User: The target is the DUF3263 domain-containing protein from Rhodococcus.

Target sequence: MDLHEKDMLAFARTWQPYGGNDDQILPEFGISEPTFYQRVLALLARPRTVGLGDEERKALITFCMAKLREYGYPQRDRPGMTRQRAIRHS

Starting antibody Fv, numbered sequentially along each chain: VH: QVQLQQSGPRLVRPSQTLSLTCAISGDSVSNREVSWSWIRQSPSRGLEWLGRTYLAIGWPNDYAVSVKSRITVNPDTSRNQFTLQLNSVTPEDTALYYCARGPRFPALGGEGFDYWGQGTLVTVSS VL: QSALTQPASVSGSPGQSITISCTGTSSEGGKLIPVSWYQQHPDKAPKVLLYEVSKRASGVSSRFSGSKSGNTASLTISGLQAEDQADYHCSSGTSRRSYVFGGGTKLTVL

Structure prediction before any mutation:
Amino acid sequence: MDLHEKDMLAFARTWQPYGGNDDQILPEFGISEPTFYQRVLALLARPRTVGLGDEERKALITFCMAKLREYGYPQRDRPGMTRQRAIRHS
Amino acid sequence: QVQLQQSGPRLVRPSQTLSLTCAISGDSVSNREVSWSWIRQSPSRGLEWLGRTYLAIGWPNDYAVSVKSRITVNPDTSRNQFTLQLNSVTPEDTALYYCARGPRFPALGGEGFDYWGQGTLVTVSS
Amino acid sequence: QSALTQPASVSGSPGQSITISCTGTSSEGGKLIPVSWYQQHPDKAPKVLLYEVSKRASGVSSRFSGSKSGNTASLTISGLQAEDQADYHCSSGTSRRSYVFGGGTKLTVL
């Protein structure tokens, strides 16, 4: 996990008990709130992502998914999208 | 070894600005894993965290509500130091002032405030 | 007026164990996240003992241990020694991206 990814996870862990700190996401990371939570959720999907206990990992996943739902970006059970095959028009 | 060396005046008159400097050796003020704080101590209020700066996109600040209207904490990357300015001081601001290195993120914070300056006793008096 | 409440003083005899409490009394410090403990000898800057409730800082004796239950954190010092006589401070982060300290506890070794 690179330094940028560690910082995003640390921010999420810091502020999750307080309901987030969403107005600081742009100043801290230069990205939108939905993008931030999508990226943290993707990091949490990796196995053994830095000394994170199972209970905290579950709480953070639930938190990120709730945030994304609030922002209008519901997520599937697994981070990422299952794409149907697209047939392109010629 | 990380060391924090403080400098600044010890006597400040009411209504003036208190200015202190904290010089860093053994680390960089631009270290992205930490933050740089000012903390003061008085017999009546004990230890009181005042504010910090740290490197993110730019140099964000966080300030204690009690001093937020009067405080500025700035980095000086060319001199590897950071400063405190506290405006409009009163005798209530008389205290022993410390600079300290702390965690960038409070809830995950490494070893807390792990390095402290030597302290500067500032008296605010006519 | 501290957001974290500590007893003003505690005392013990050499070899005994003592416990210093730190209780969050407001939303700013009520969650105690994270909790750190500092030792301060006269005329010296504070020195971190514990962070994240119970983790010992580098070089800190295992005689120092920490715990938390609800909104109360505890520092326990076992096998008291004369050099443990000092002031002890707890701290926590707050919901306003700030830090608060307890009022401090003076430990006297009898």

Model: Every structure and binding effect described here is computed rather than measured.

User: The starting design has no reliable pose, so the contacts of heavy-chain Ala56 in CDR-H2 are unknown. With p.Ala56His, is binding tightened or loosened?

Model: Loosened, the prediction suggests. This variant cannot be placed reliably either, so contacts offer no explanation. The starting design remains the current lead.

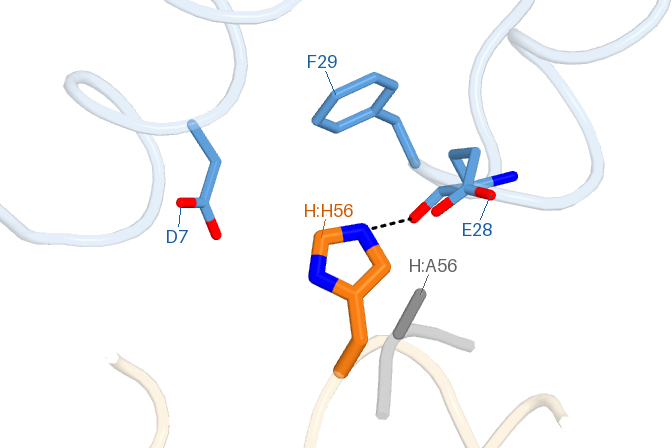
Heavy-chain p.Ala56His, with the old side chain in gray, the new one in orange, and target Asp7, Glu28 and Phe29 in blue. Throughout, dashed lines are the polar contacts of just the one model drawn; the text counts only contacts that most of the models share.

User: Light-chain Gly93 in CDR-L3 likewise has no known contacts. Is the p.Gly93Leu variant worse at binding than the current lead?

Model: No, it's predicted to be better, and it becomes the current lead. A credible pose appears, with Leu93 against target Trp15 and its backbone hydrogen-bonded to target Tyr18. Leucine probably gives this aromatic patch a nonpolar partner that glycine cannot supply.

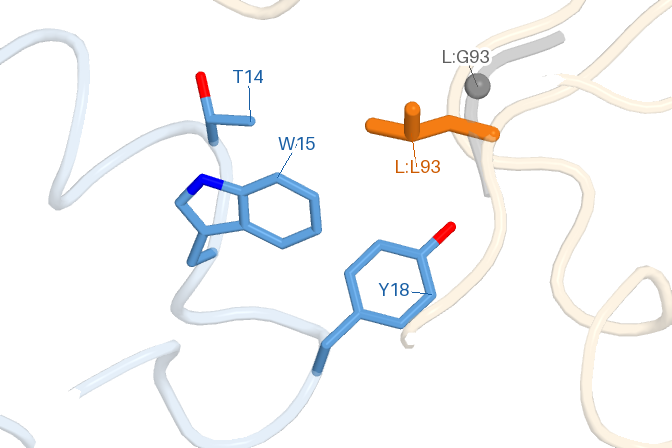
Light-chain p.Gly93Leu with target Thr14, Trp15 and Tyr18.

User: Heavy-chain Pro60 in CDR-H2 only grazes target Pro27. If I introduce p.Pro60Leu, does binding go down?

Model: No, predicted binding goes up, and the edit is carried forward. Leu60 rests against target Pro27 and Glu28, probably because it reaches farther than the compact proline ring.

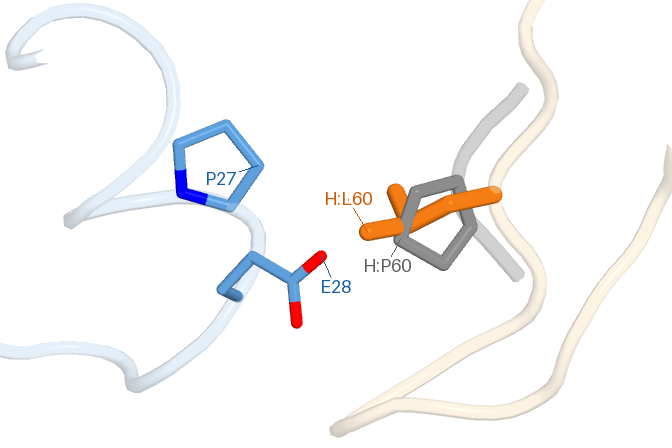
Heavy-chain p.Pro60Leu with target Pro27 and Glu28.

User: Heavy-chain Leu108 in CDR-H3 lies against target Ala10 and Arg13. Is binding lost with p.Leu108Tyr?

Model: No, it's predicted to be preserved. Tyrosine meets target Arg13 and Thr14, apparently trading one part of the helix for another with no net benefit. The current lead keeps leucine.

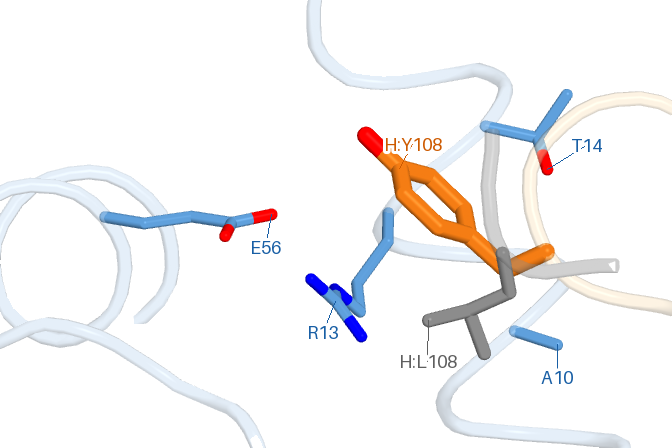
Heavy-chain p.Leu108Tyr with target Ala10, Arg13, Thr14 and Glu56.

User: Its neighbor, heavy-chain Ala107, touches target Thr14. Does p.Ala107Val leave binding intact?

Model: Yes, computed binding is essentially untouched. Valine contacts target Arg13 and Thr14, and heavy-chain Pro106 also settles against that threonine. There seems to be room for a small branched side chain, but the added contacts bring no clear advantage, so alanine stays.

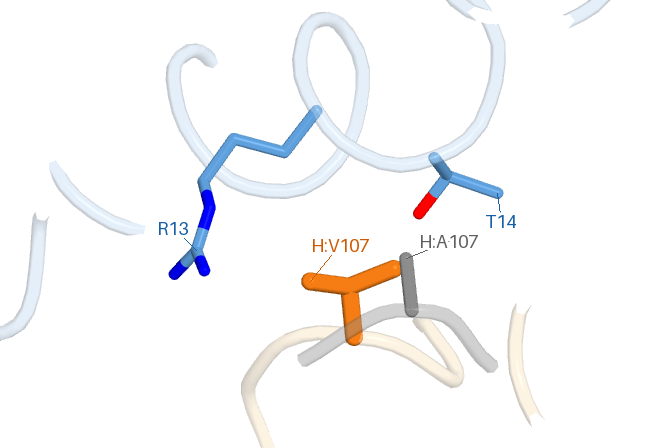
Heavy-chain p.Ala107Val with target Arg13 and Thr14.

User: Heavy-chain Leu60 rests on target Pro27 and Glu28. If the binder carried p.Leu60Tyr, would binding get stronger?

Model: No, it is predicted to weaken sharply, so leucine stays. Tyrosine keeps target Pro27 but loses Glu28. Elsewhere, heavy-chain Ile57 and Phe105 pick up target Gly30 and Glu28 respectively, while heavy-chain Leu108 leaves target Arg13. The bulky ring may fit poorly where leucine sits well, disturbing the surrounding interface.

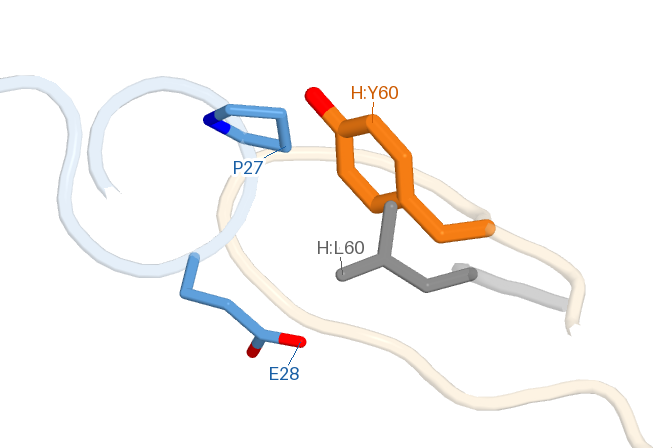
Heavy-chain p.Leu60Tyr with target Pro27 and Glu28.

User: Back at heavy-chain Leu108, which contacts target Ala10 and Arg13, does p.Leu108Gln tighten or loosen binding?

Model: Seemingly neither, in the prediction. Glutamine keeps both contacts, and heavy-chain Phe105 adds one with target Glu28. Since leucine, tyrosine and glutamine fare alike, this position appears tolerant of both shape and polarity. The current lead is unchanged.

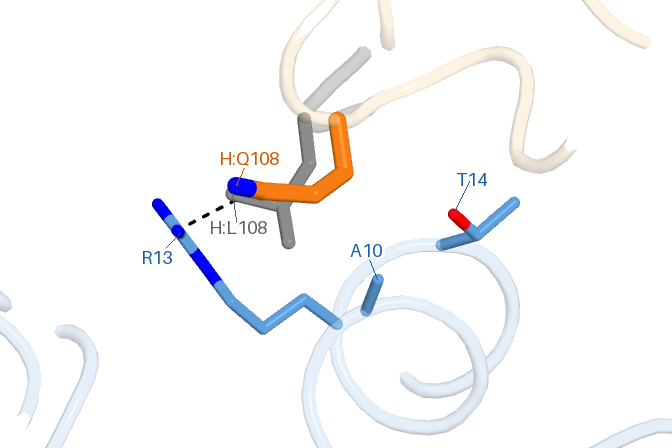
Heavy-chain p.Leu108Gln with target Ala10, Arg13 and Thr14.

User: Heavy-chain Phe105 in CDR-H3 nestles against target Asp7, Ala10 and Phe11. Is the p.Phe105Tyr variant worse at binding than the current lead?

Model: No, they're predicted to be comparable. Tyrosine keeps those contacts and also touches and hydrogen-bonds to target Glu28. Nearby, the heavy-chain Ala107 backbone gains a hydrogen bond to target Arg13, while heavy-chain Leu108 loses that arginine. The new bonds may only repay the cost of taking polar groups out of water. Phenylalanine stays.

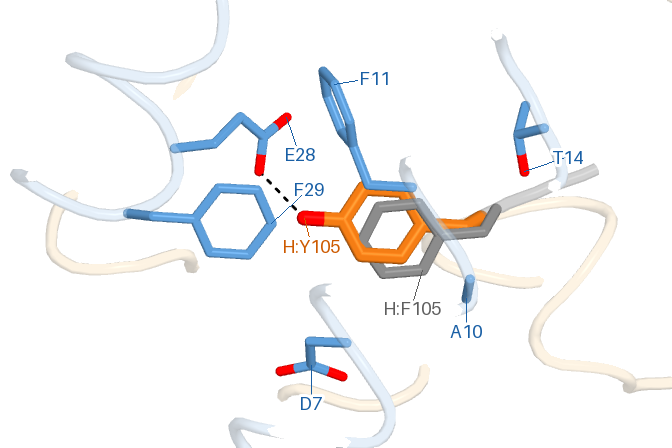
Heavy-chain p.Phe105Tyr with target Asp7, Ala10, Phe11, Thr14, Glu28 and Phe29.

User: If I introduce p.Ala107Asp, where the heavy-chain alanine touches target Thr14, does binding go down?

Model: Yes, predicted binding drops, and the edit is set aside. Aspartate loses target Thr14 and only brushes Arg13, although heavy-chain Pro106 picks up the threonine. With no salt bridge to compensate, a charge is probably costly where nonpolar alanine and valine both fit.

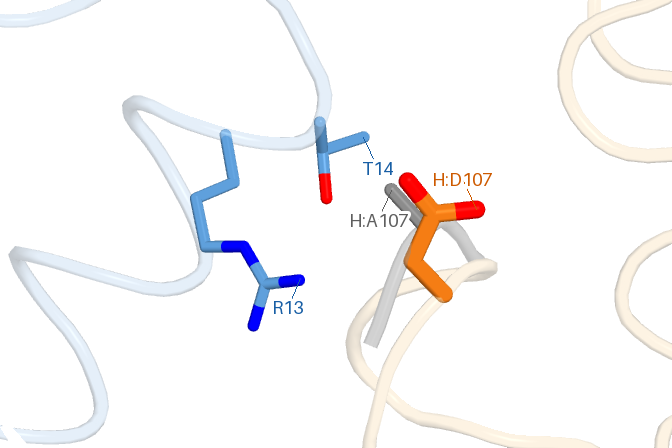
Heavy-chain p.Ala107Asp with target Arg13 and Thr14.

User: Heavy-chain Arg104 in CDR-H3 forms salt bridges with target Asp7 and Glu28. Is binding lost with p.Arg104Tyr?

Model: Yes, modelled binding declines steeply. Tyrosine finds no lasting contact, the pose shifts, and heavy-chain Ala56, Phe105 and Ala107 each lose a contact. Arginine's positive charge likely anchors the loop between the two acidic residues, which a neutral ring cannot do. The current lead keeps arginine.

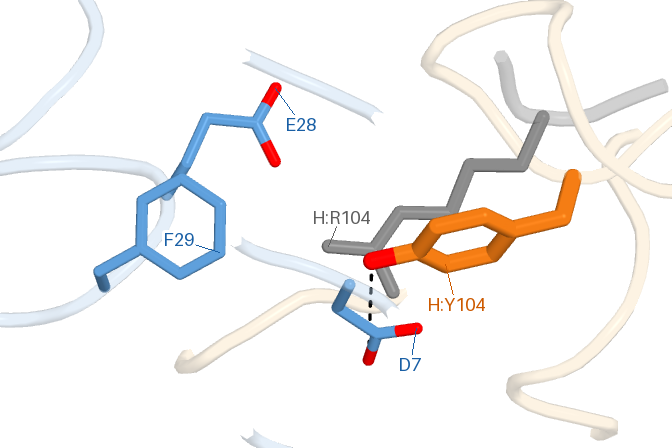
Heavy-chain p.Arg104Tyr with target Asp7, Glu28 and Phe29.

User: Returning to heavy-chain Phe105, against target Asp7, Ala10 and Phe11, does p.Phe105Ser leave binding intact?

Model: No, it severely impairs predicted binding and is not kept. The variant has no dependable pose, so its contacts are unknown. Small, polar serine probably cannot replace the ring's hydrophobic bulk against the helix.

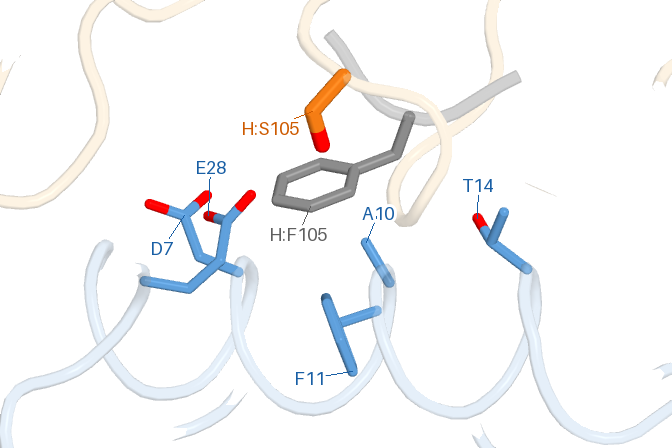
Heavy-chain p.Phe105Ser laid onto the current lead's pose, with target Asp7, Ala10, Phe11, Thr14 and Glu28.

User: If that same heavy-chain phenylalanine were replaced through p.Phe105Leu, would binding get stronger?

Model: No, binding is expected to stay about the same. Leucine keeps target Ala10 and Phe11 and exchanges Asp7 for Thr14, while neighboring loop contacts rearrange. Together with tyrosine and serine, this suggests that the site needs hydrophobic bulk, though not necessarily a ring. The current lead stands.

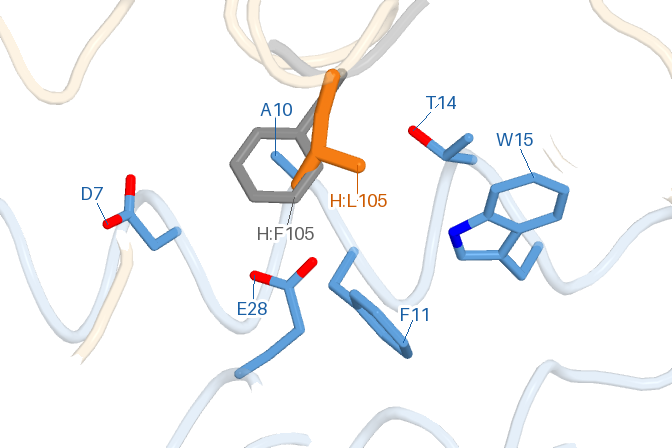
Heavy-chain p.Phe105Leu with target Asp7, Ala10, Phe11, Thr14, Trp15 and Glu28.

User: Light-chain Lys31 in CDR-L1 lies along target loop residues Pro17 and Tyr18. With p.Lys31Gln, is binding tightened or loosened?

Model: Neither, by the look of the prediction. Glutamine stays against target Tyr18 and hydrogen-bonds to the backbone of Pro17. The positive charge seems dispensable, but with no clear gain, lysine stays.

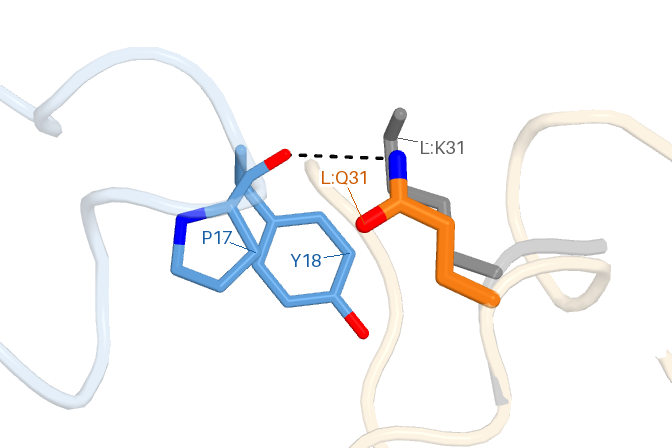
Light-chain p.Lys31Gln with target Pro17 and Tyr18.

User: Heavy-chain Pro106 in CDR-H3 only skims target Thr14. Is the p.Pro106Ser variant worse at binding than the current lead?

Model: Yes, it's predicted to be worse, so proline stays. Serine also just skims the threonine, but the pose moves. Heavy-chain Phe105 and Ala107 gain contacts, while heavy-chain Leu108 loses target Arg13, and light-chain Lys31 and Ile33 lose their packing against target Tyr18 and Pro17 respectively. Proline's rigidity may hold the loop in a shape that lets both chains engage.

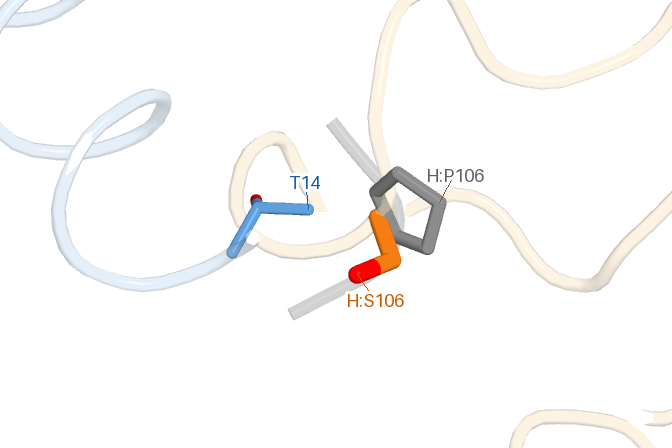
Heavy-chain p.Pro106Ser with target Thr14.

User: Heavy-chain Gly58 in CDR-H2 makes no consistent contact with the target. If I introduce p.Gly58Gln, does binding go down?

Model: No, computed binding goes up, and this variant becomes the current lead. Glutamine hydrogen-bonds to the backbone of target Pro27. Its long polar side chain probably spans a gap that glycine leaves open.

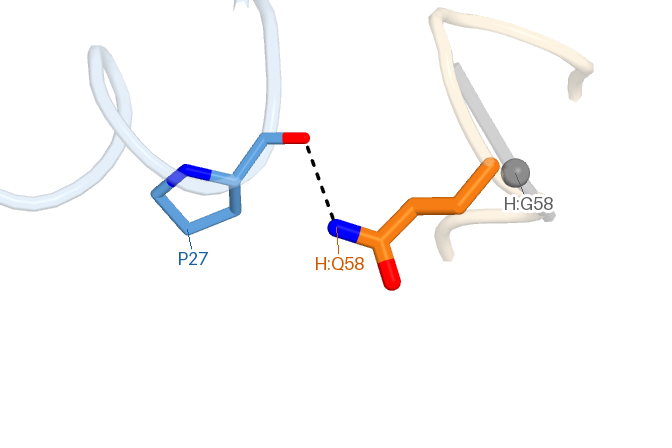
Heavy-chain p.Gly58Gln with target Pro27.

User: Which design ranks best overall?

Model: The one combining light-chain p.Gly93Leu with heavy-chain p.Pro60Leu and p.Gly58Gln. Its predicted binding is far better than the starting design's, and its interface is modelled with moderate confidence.

Its sequence: VH: QVQLQQSGPRLVRPSQTLSLTCAISGDSVSNREVSWSWIRQSPSRGLEWLGRTYLAIQWLNDYAVSVKSRITVNPDTSRNQFTLQLNSVTPEDTALYYCARGPRFPALGGEGFDYWGQGTLVTVSS VL: QSALTQPASVSGSPGQSITISCTGTSSEGGKLIPVSWYQQHPDKAPKVLLYEVSKRASGVSSRFSGSKSGNTASLTISGLQAEDQADYHCSSLTSRRSYVFGGGTKLTVL

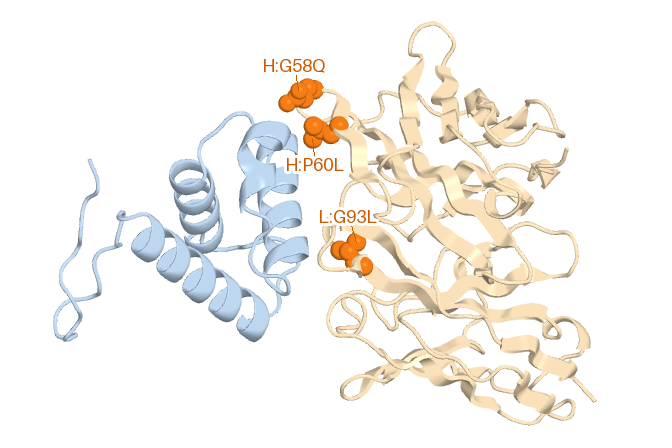
The whole final complex, with the target in pale blue, the binder in pale orange, and side chains that differ from the start as orange spheres.

User: What does this target want from a binder?

Model: In CDR-H3, the predictions favor a positively charged arginine at heavy-chain 104, pairing with target Asp7 and Glu28, and hydrophobic bulk at 105 against target Ala10 and Phe11. Phenylalanine, tyrosine and leucine all serve there. They also favor proline at heavy-chain 106 and a small nonpolar residue at 107, whereas heavy-chain 108 and light-chain 31 accept the alternatives tried.

Around that core, they favor leucine at light-chain 93 against target Trp15 and Tyr18, leucine at heavy-chain 60 against target Pro27 and Glu28, and glutamine at heavy-chain 58 to reach the target backbone.

On the heavy chain, they argue against losing the charge at 104, the bulk at 105 or the rigidity at 106, and against tyrosine at 60 or aspartate at 107. Histidine at 56 is also disfavored, though only in a design without a reliable pose.